# A minibinder against a nucleotidyl transferase domain

The target, a polymerase nucleotidyl transferase domain-containing protein from Alphaproteobacteria: MTKLDPSALHILPRHLKMVKELLQRHLPDAEVWAYGSRVTGKGHEASDLDLVVRNPENLRVEIPGVAALKEAFAESDLPIQVDVVEWARIPESFHHNIEKKYVVVQDVDGRDLLAS

The starting minibinder, 73 residues long: MEELFLRMREYGPRAREAAREMGRRFGLSERDIDIAALLLKRLGRGEITLSEAARVWREFSDELREALERFFA

Predicted structure:
Amino acid sequence: MTKLDPSALHILPRHLKMVKELLQRHLPDAEVWAYGSRVTGKGHEASDLDLVVRNPENLRVEIPGVAALKEAFAESDLPIQVDVVEWARIPESFHHNIEKKYVVVQDVDGRDLLAS
Amino acid sequence: MEELFLRMREYGPRAREAAREMGRRFGLSERDIDIAALLLKRLGRGEITLSEAARVWREFSDELREALERFFA
Repeated sequence: MTKLDPSALHILPRHLKMVKELLQRHLPDAEVWAYGSRVTGKGHEASDLDLVVRNPENLRVEIPGVAALKEAFAESDLPIQVDVVEWARIPESFHHNIEKKYVVVQDVDGRDLLAS
Repeated sequence: MEELFLRMREYGPRAREAAREMGRRFGLSERDIDIAALLLKRLGRGEITLSEAARVWREFSDELREALERFFA
């Protein structure tokens, strides 16, 4: 399992800002990882941004709103394709493959949000 | 099955497009289309070994495996 520093994600800052705004708007409670070529160093300016969405309360449960998020990315001014998959909907052996190299793009601190 | 994965590897740059076309032709769910696109991308970029691909393949639905075999034959 290799969680990389955010600097390992190769993306223009303004594009990342747009991505993060849409993620927060549509999936505020999701943990989101970037993986694939923009993280492994094999990416280029036209490469897809590969995202996987995770439900931090239960990794086997889907998160509502992913379809709307995908539509928002397609309708946006982003000049790159953003490909979104759900952790709960892919085989576990793909989980092991993705965990080899990833960057956390959105994290939710459930302790701070739910501080009792 | 190795031969099939090698043919699939060539579709990496257009993985999502190929997965959607296959999904339309064979009536696949959005879940299976996402899984197909993921496999094609990882194979095309060398981010999954043939051994790992075989392992994920065994976890696919029967419908997805049949569609991949027919589409990339």

The target site includes a hydrophobic patch (Y35, I90, P91, F94), an acidic cluster (D48, D50, D83) and a polar rim (S37, T40, K42, S93, N97, K100). The binder meets it mainly with helices 3 and 4 and their adjoining loops. All structures and binding effects here are computed, with no experimental measurement behind them. Each design makes swaps in the template, the best binder so far.

## The hydrophobic patch and its rim

The first design is L38→Q/R42→E/E47→R/E52→P. Binder L38 lies against the patch, R42 and E52 hydrogen-bond to target N97, and E47 bonds to target S37 and T40. Predicted binding is greatly reduced, and the binder cannot be placed reliably. Reversed charges, lost packing and a proline within a helix could all contribute.

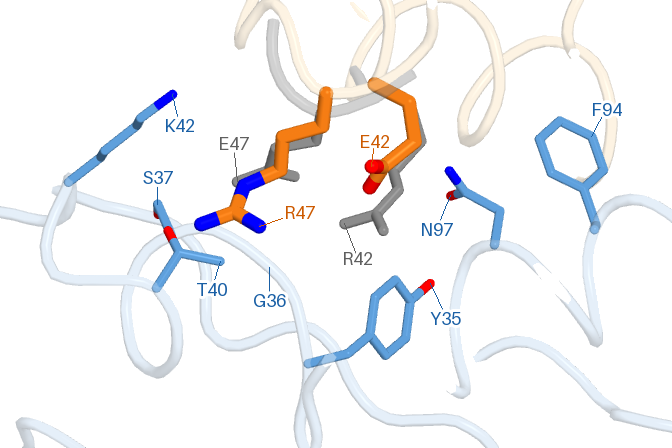
E47→R and R42→E, overlaid on the template's pose, with old side chains gray, new ones orange and target residues, including Y35, T40 and N97, blue. Each close-up shows one of several predicted models, with close polar atoms joined by dashes; the discussion ignores those that don't recur across predictions.

I35→M/L39→A/I48→L/F60→E changes binder residues that together cover target I90, P91 and F94. The design scores far below the template and yields no dependable binding geometry. Shrinking one hydrophobic side chain and charging another probably leaves the patch poorly covered.

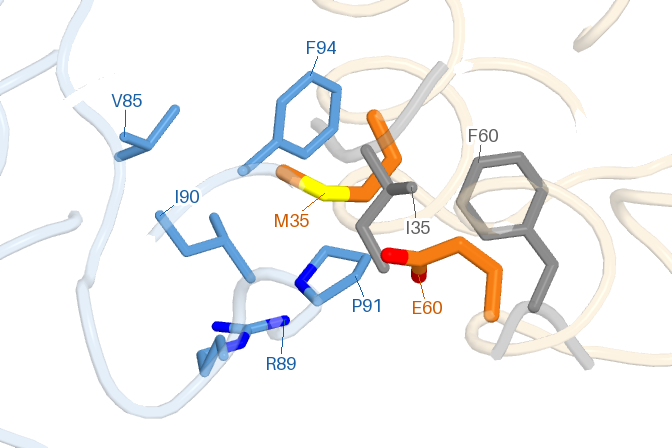
I35→M and F60→E near target I90, P91 and F94.

F60→Y adds a hydroxyl to a binder loop ring that rests on target P91 and F94. Predicted affinity decreases sharply. The tyrosine keeps the same neighbours, so the contacts do not explain the loss; its hydroxyl may be costly to bury.

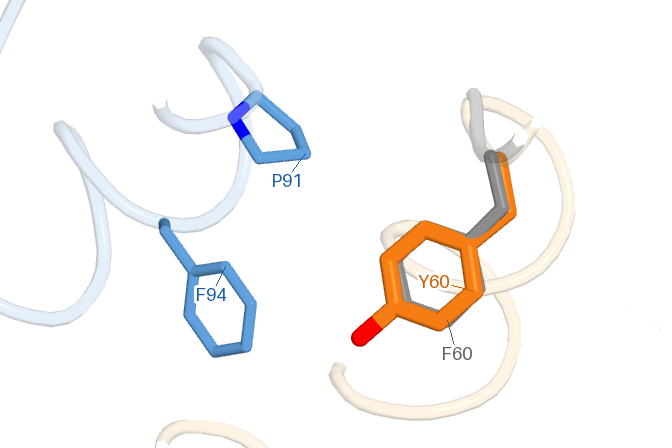
F60→Y beside target P91 and F94.

I48→M alters the loop between binder helices 3 and 4, where isoleucine touches target F94 and N97. Predicted binding is essentially unchanged, and the template keeps isoleucine. Methionine reaches the same partners, apparently as an equivalent hydrophobic filler.

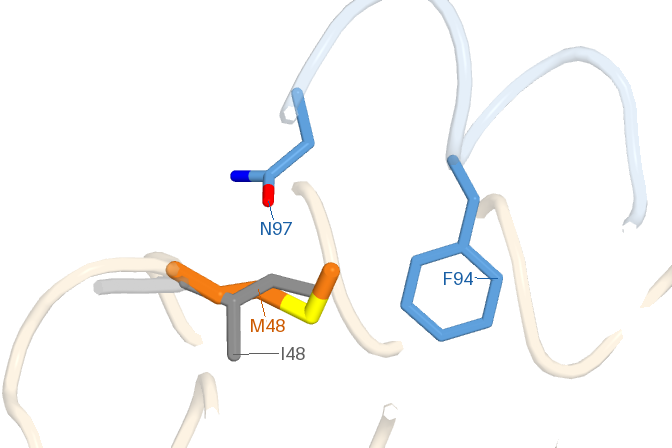
I48→M beside target F94 and N97.

In helix 3, E30→D shortens an acid that only grazes target R89. The design scores level with the template and is set aside. Aspartate makes equally little contact, which suggests a peripheral position.

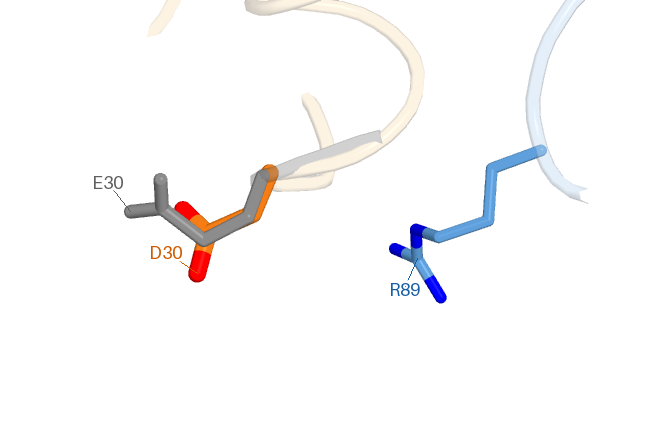
E30→D near target R89.

## Polar contacts and the acidic cluster

E47→N/E59→L replaces the loop acid bonded to target S37 and T40 and a helix 4 acid bonded to target E92 and S93. The modelled interface deteriorates severely, leaving no trustworthy pose. Both carboxylates accept hydrogen bonds from the target's backbone, a role that asparagine may fill poorly and leucine's side chain cannot fill.

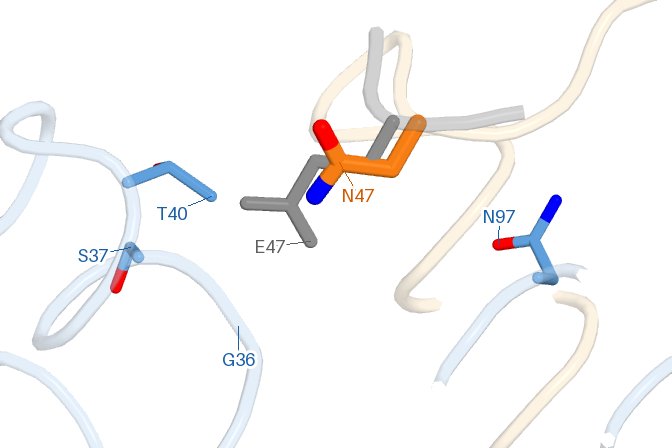
E47→N among target G36, S37, T40 and N97.

In K41→N/I48→F, the helix 3 lysine starts with salt bridges to target D48, D50 and D83, and the isoleucine touches target F94 and N97. The design is predicted to bind more weakly. Asparagine retains only a hydrogen bond to target D83. Phenylalanine keeps isoleucine's partners, but binder L39 leaves target F94, so both lost charge pairing and crowding are plausible causes.

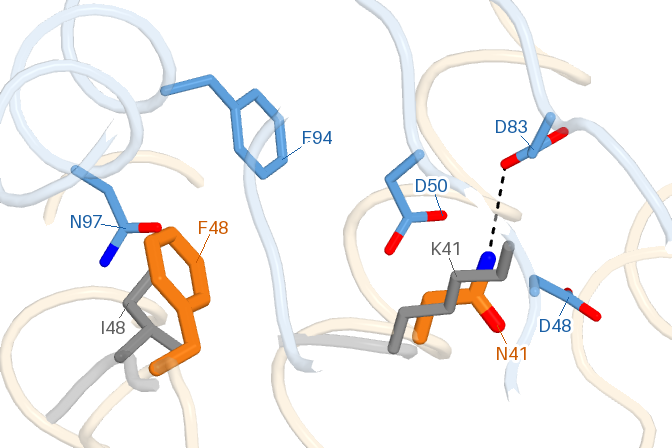
K41→N and I48→F with target D48, D50, D83, F94 and N97.

K41→N/R45→Y/E59→R/F60→V changes that lysine, an arginine lying against target S37, and neighbouring binder residues that touch target P91. It scores far below the template. Tyrosine preserves the arginine's contacts, but asparagine merely brushes target D50, and binder positions 59 and 60 disengage. Anchoring seems to weaken on both sides of the site.

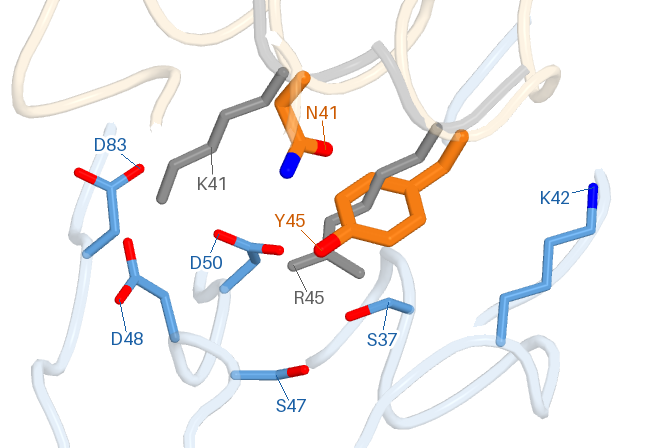
R45→Y and K41→N near target S37, K42, D48, D50 and D83.

Next comes D34→E/A37→Q/E47→D/V56→A. Binder D34 pairs with target K70, A37 has no stable partner, E47 bonds to target S37 and T40, and V56 touches target S93 and F94. Predicted binding is improved, and this design becomes the template. Binder E34 bridges target K70 and R89, Q37 bonds to target D83, D47 pairs with target K42, and A56 still meets target F94. Binder R45 also gains a salt bridge to target D48. The added polar pairing probably helps, though no single swap can be credited.

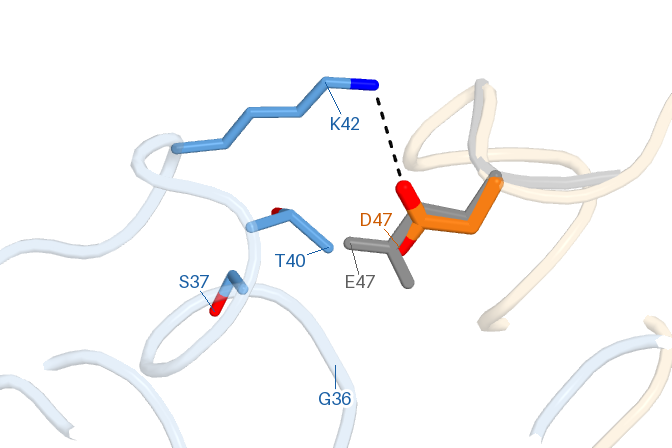
E47→D among target G36, S37, T40 and K42.

## Around target F94 and N97

I48→R/F60→Y replaces hydrophobic binder residues that both contact target F94. Predicted affinity decreases steeply. Arginine still touches that ring and bonds to target S93, while tyrosine scarcely reaches the patch. Since F60→Y is costly alone on the starting template, the arginine's share is uncertain.

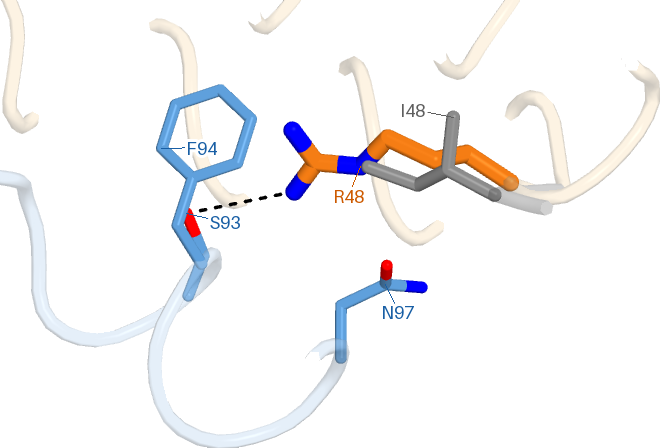
I48→R beside target S93, F94 and N97.

E34→V/D47→E changes the acids paired with target K70 and R89 and with target K42, respectively. Predicted binding is about the same, and the template stands. Valine lies against target V85, and glutamate regains the backbone bond to target S37. These contacts may offset the lost salt bridges.

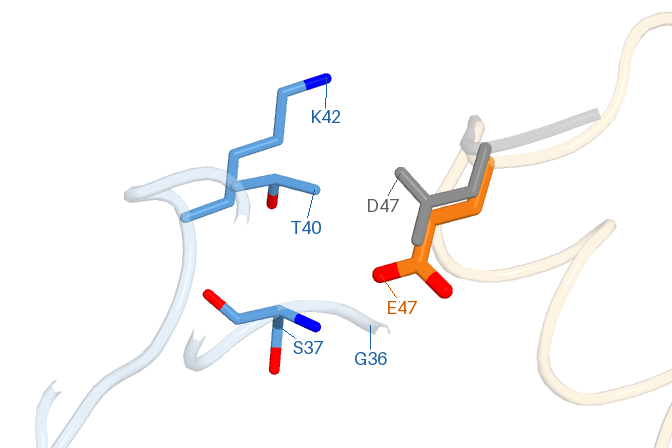
D47→E among target G36, S37, T40 and K42.

L39→R puts a charge in helix 3 where leucine meets target F94. The modelled interface deteriorates drastically, and no reliable pose emerges. The likely cost is stripping water from a charged group beside a nonpolar surface.

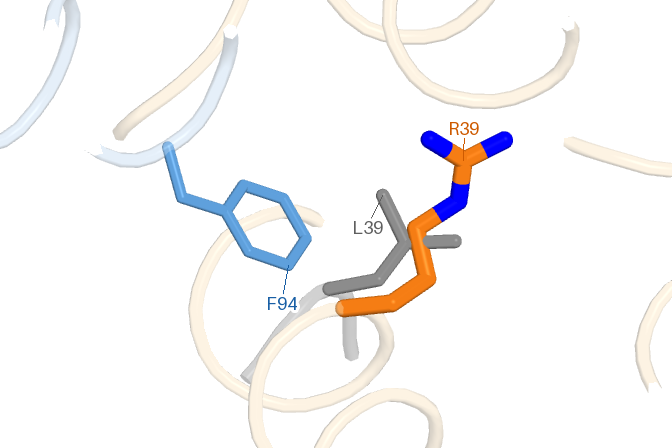
L39→R beside target F94.

L39→W/R42→T/D47→W/E52→D changes the same leucine along with binder residues that hydrogen-bond to target N97. The design is predicted to bind much more weakly. Binder W39 and T42 contact target F94 while I48 loses it, and the side-chain bonds to target N97 and the salt bridge to target K42 disappear. The rearranged packing apparently cannot replace them.

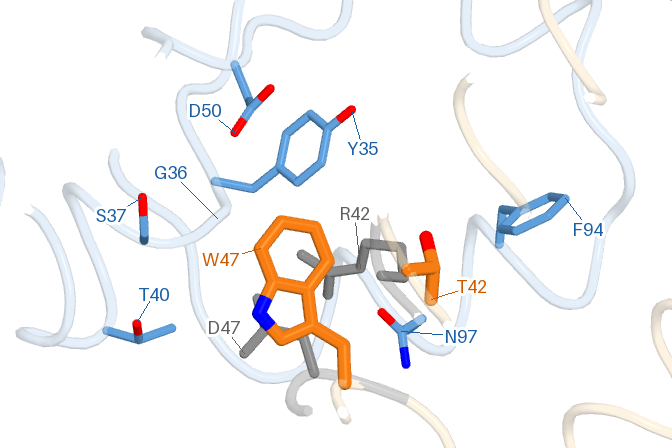
D47→W and R42→T near target Y35, G36, F94 and N97.

E52→D alone shortens the helix 4 acid that bonds to target N97 and pairs with target K100. Predicted binding is reduced. Aspartate hardly reaches either partner, and binder I48 and F60 slip off target F94. With charge conserved, length seems to be what matters.

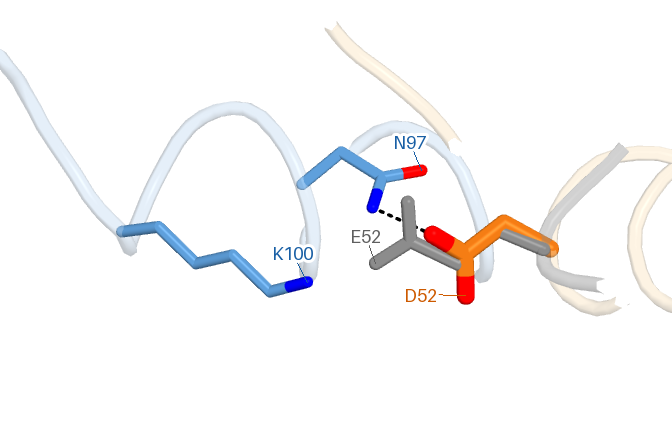
E52→D beside target N97 and K100.

## The ends of helix 3 and the adjoining loop

R31→K replaces an arginine that lies along target R89 and bonds to its backbone. Predicted affinity holds steady, and the swap is not retained. Lysine keeps the packing without the hydrogen bond, suggesting that this bond adds little.

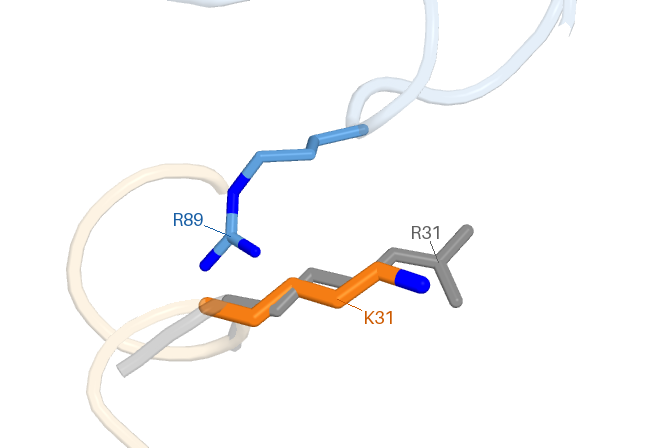
R31→K beside target R89.

In R45→Y/E59→K, the arginine initially pairs with target D48 and D50, and the glutamate bonds to target E92 and S93. The design scores far below the template. Tyrosine settles against target S37 without the salt bridges, and lysine only skims target P91. Lysine cannot accept the backbone's hydrogen bonds, a plausible cause that this pair of swaps does not isolate.

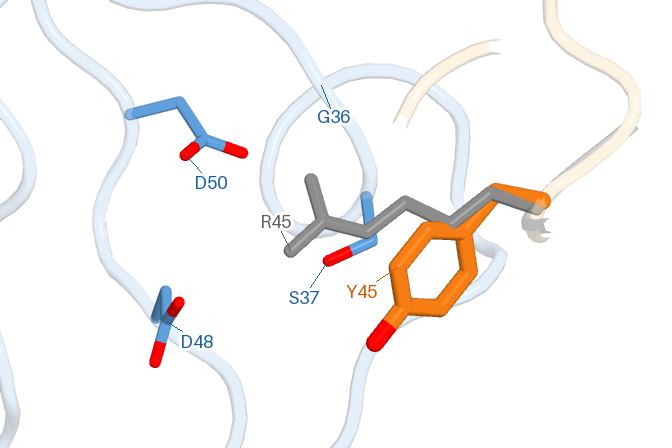
R45→Y near target G36, S37, D48 and D50.

R45→D/L50→F reverses the charge facing target D48 and D50 and enlarges a helix 4 residue with no lasting target contact. Predicted affinity increases, and both swaps enter the template. Binder D45 keeps the backbone bond to target K42 but sits near the like-charged target D50; F50 stays off the interface, and D47 gains contact with target T40. These contacts do not readily explain the gain. Phenylalanine might improve the binder's own packing.

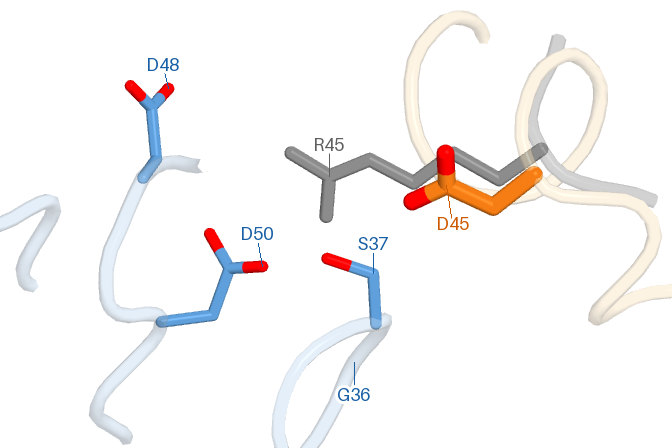
R45→D near target G36, S37, D48 and D50.

I48→M returns on this template, where isoleucine still touches target F94 and N97. The design is predicted to bind more tightly and becomes the template. Methionine has the same partners, so its flexible chain may simply fit better in the surroundings left by the intervening swaps.

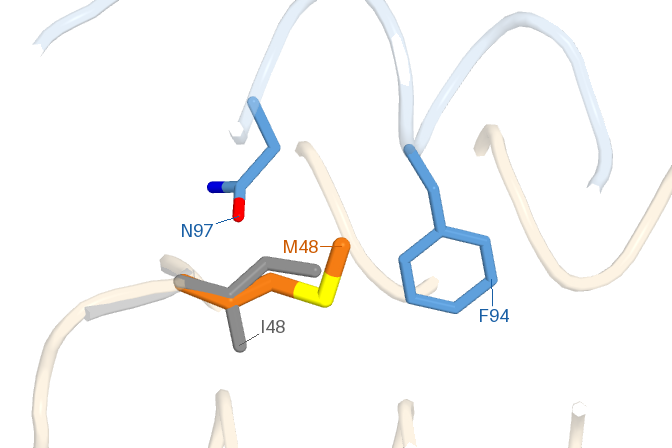
I48→M with target F94 and N97.

D47→Q neutralises the loop acid that touches target T40 and pairs with target K42. The design scores below the template. Glutamine hydrogen-bonds to target T40, but target K42 loses both the salt bridge and its bond to the backbone of binder G46. A negative charge appears to suit this position.

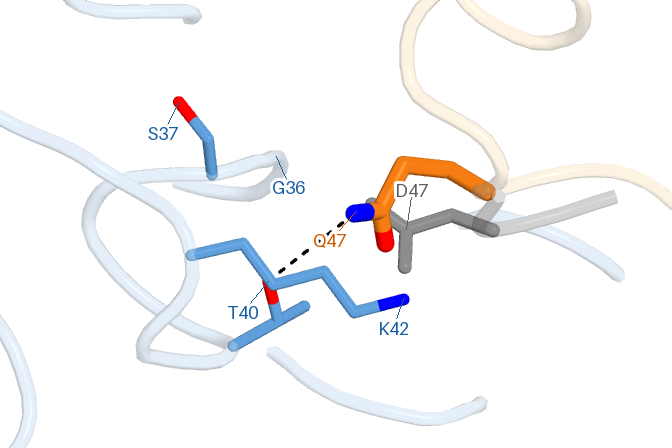
D47→Q among target G36, S37, T40 and K42.

## The whole interface

The best design carries D34→E/A37→Q/R45→D/E47→D/I48→M/L50→F/V56→A. It scores far above the starting binder, and its interface is modelled with confidence.

Its sequence: MEELFLRMREYGPRAREAAREMGRRFGLSERDIEIAQLLLKRLGDGDMTFSEAARAWREFSDELREALERFFA

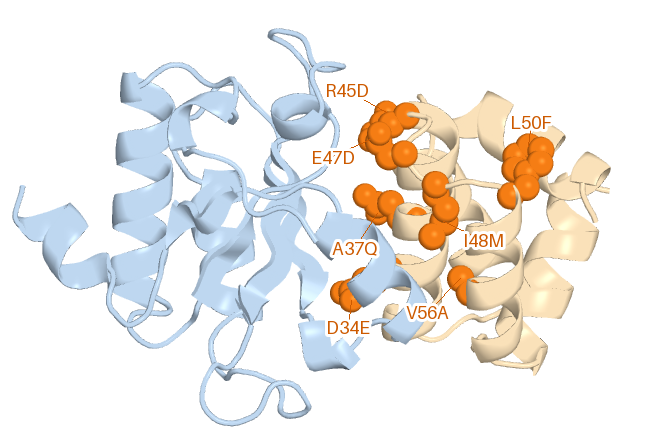
The final complex, with the target pale blue, the binder pale orange and side chains that differ from the start as orange spheres.

The predictions favor a nonpolar cover over target P91 and F94, supplied by binder I35, L38, L39, M48 and F60. Methionine at binder position 48 matches or exceeds isoleucine, depending on the template. Arginine at binder position 39 and even tyrosine at 60 are strongly disfavored.

Around that cover, they favor acids of suitable reach: aspartate or glutamate at binder position 47, glutamate at 52 for target N97 and K100, and glutamate at 59 for the backbone of target E92 and S93. Binder K41 serves the acidic cluster, with R16 and Q37 alongside, and R42 bonds to target N97. The case for binder K41, R42 and E59 rests on contacts and combined swaps only.

Binder positions 30, 31 and 34 appear more tolerant, and position 45 need not be positive despite its acidic neighbours. The changes the predictions discourage are adding polarity over the hydrophobic patch, shortening binder E52 and removing the charge from the acids that hold the rim.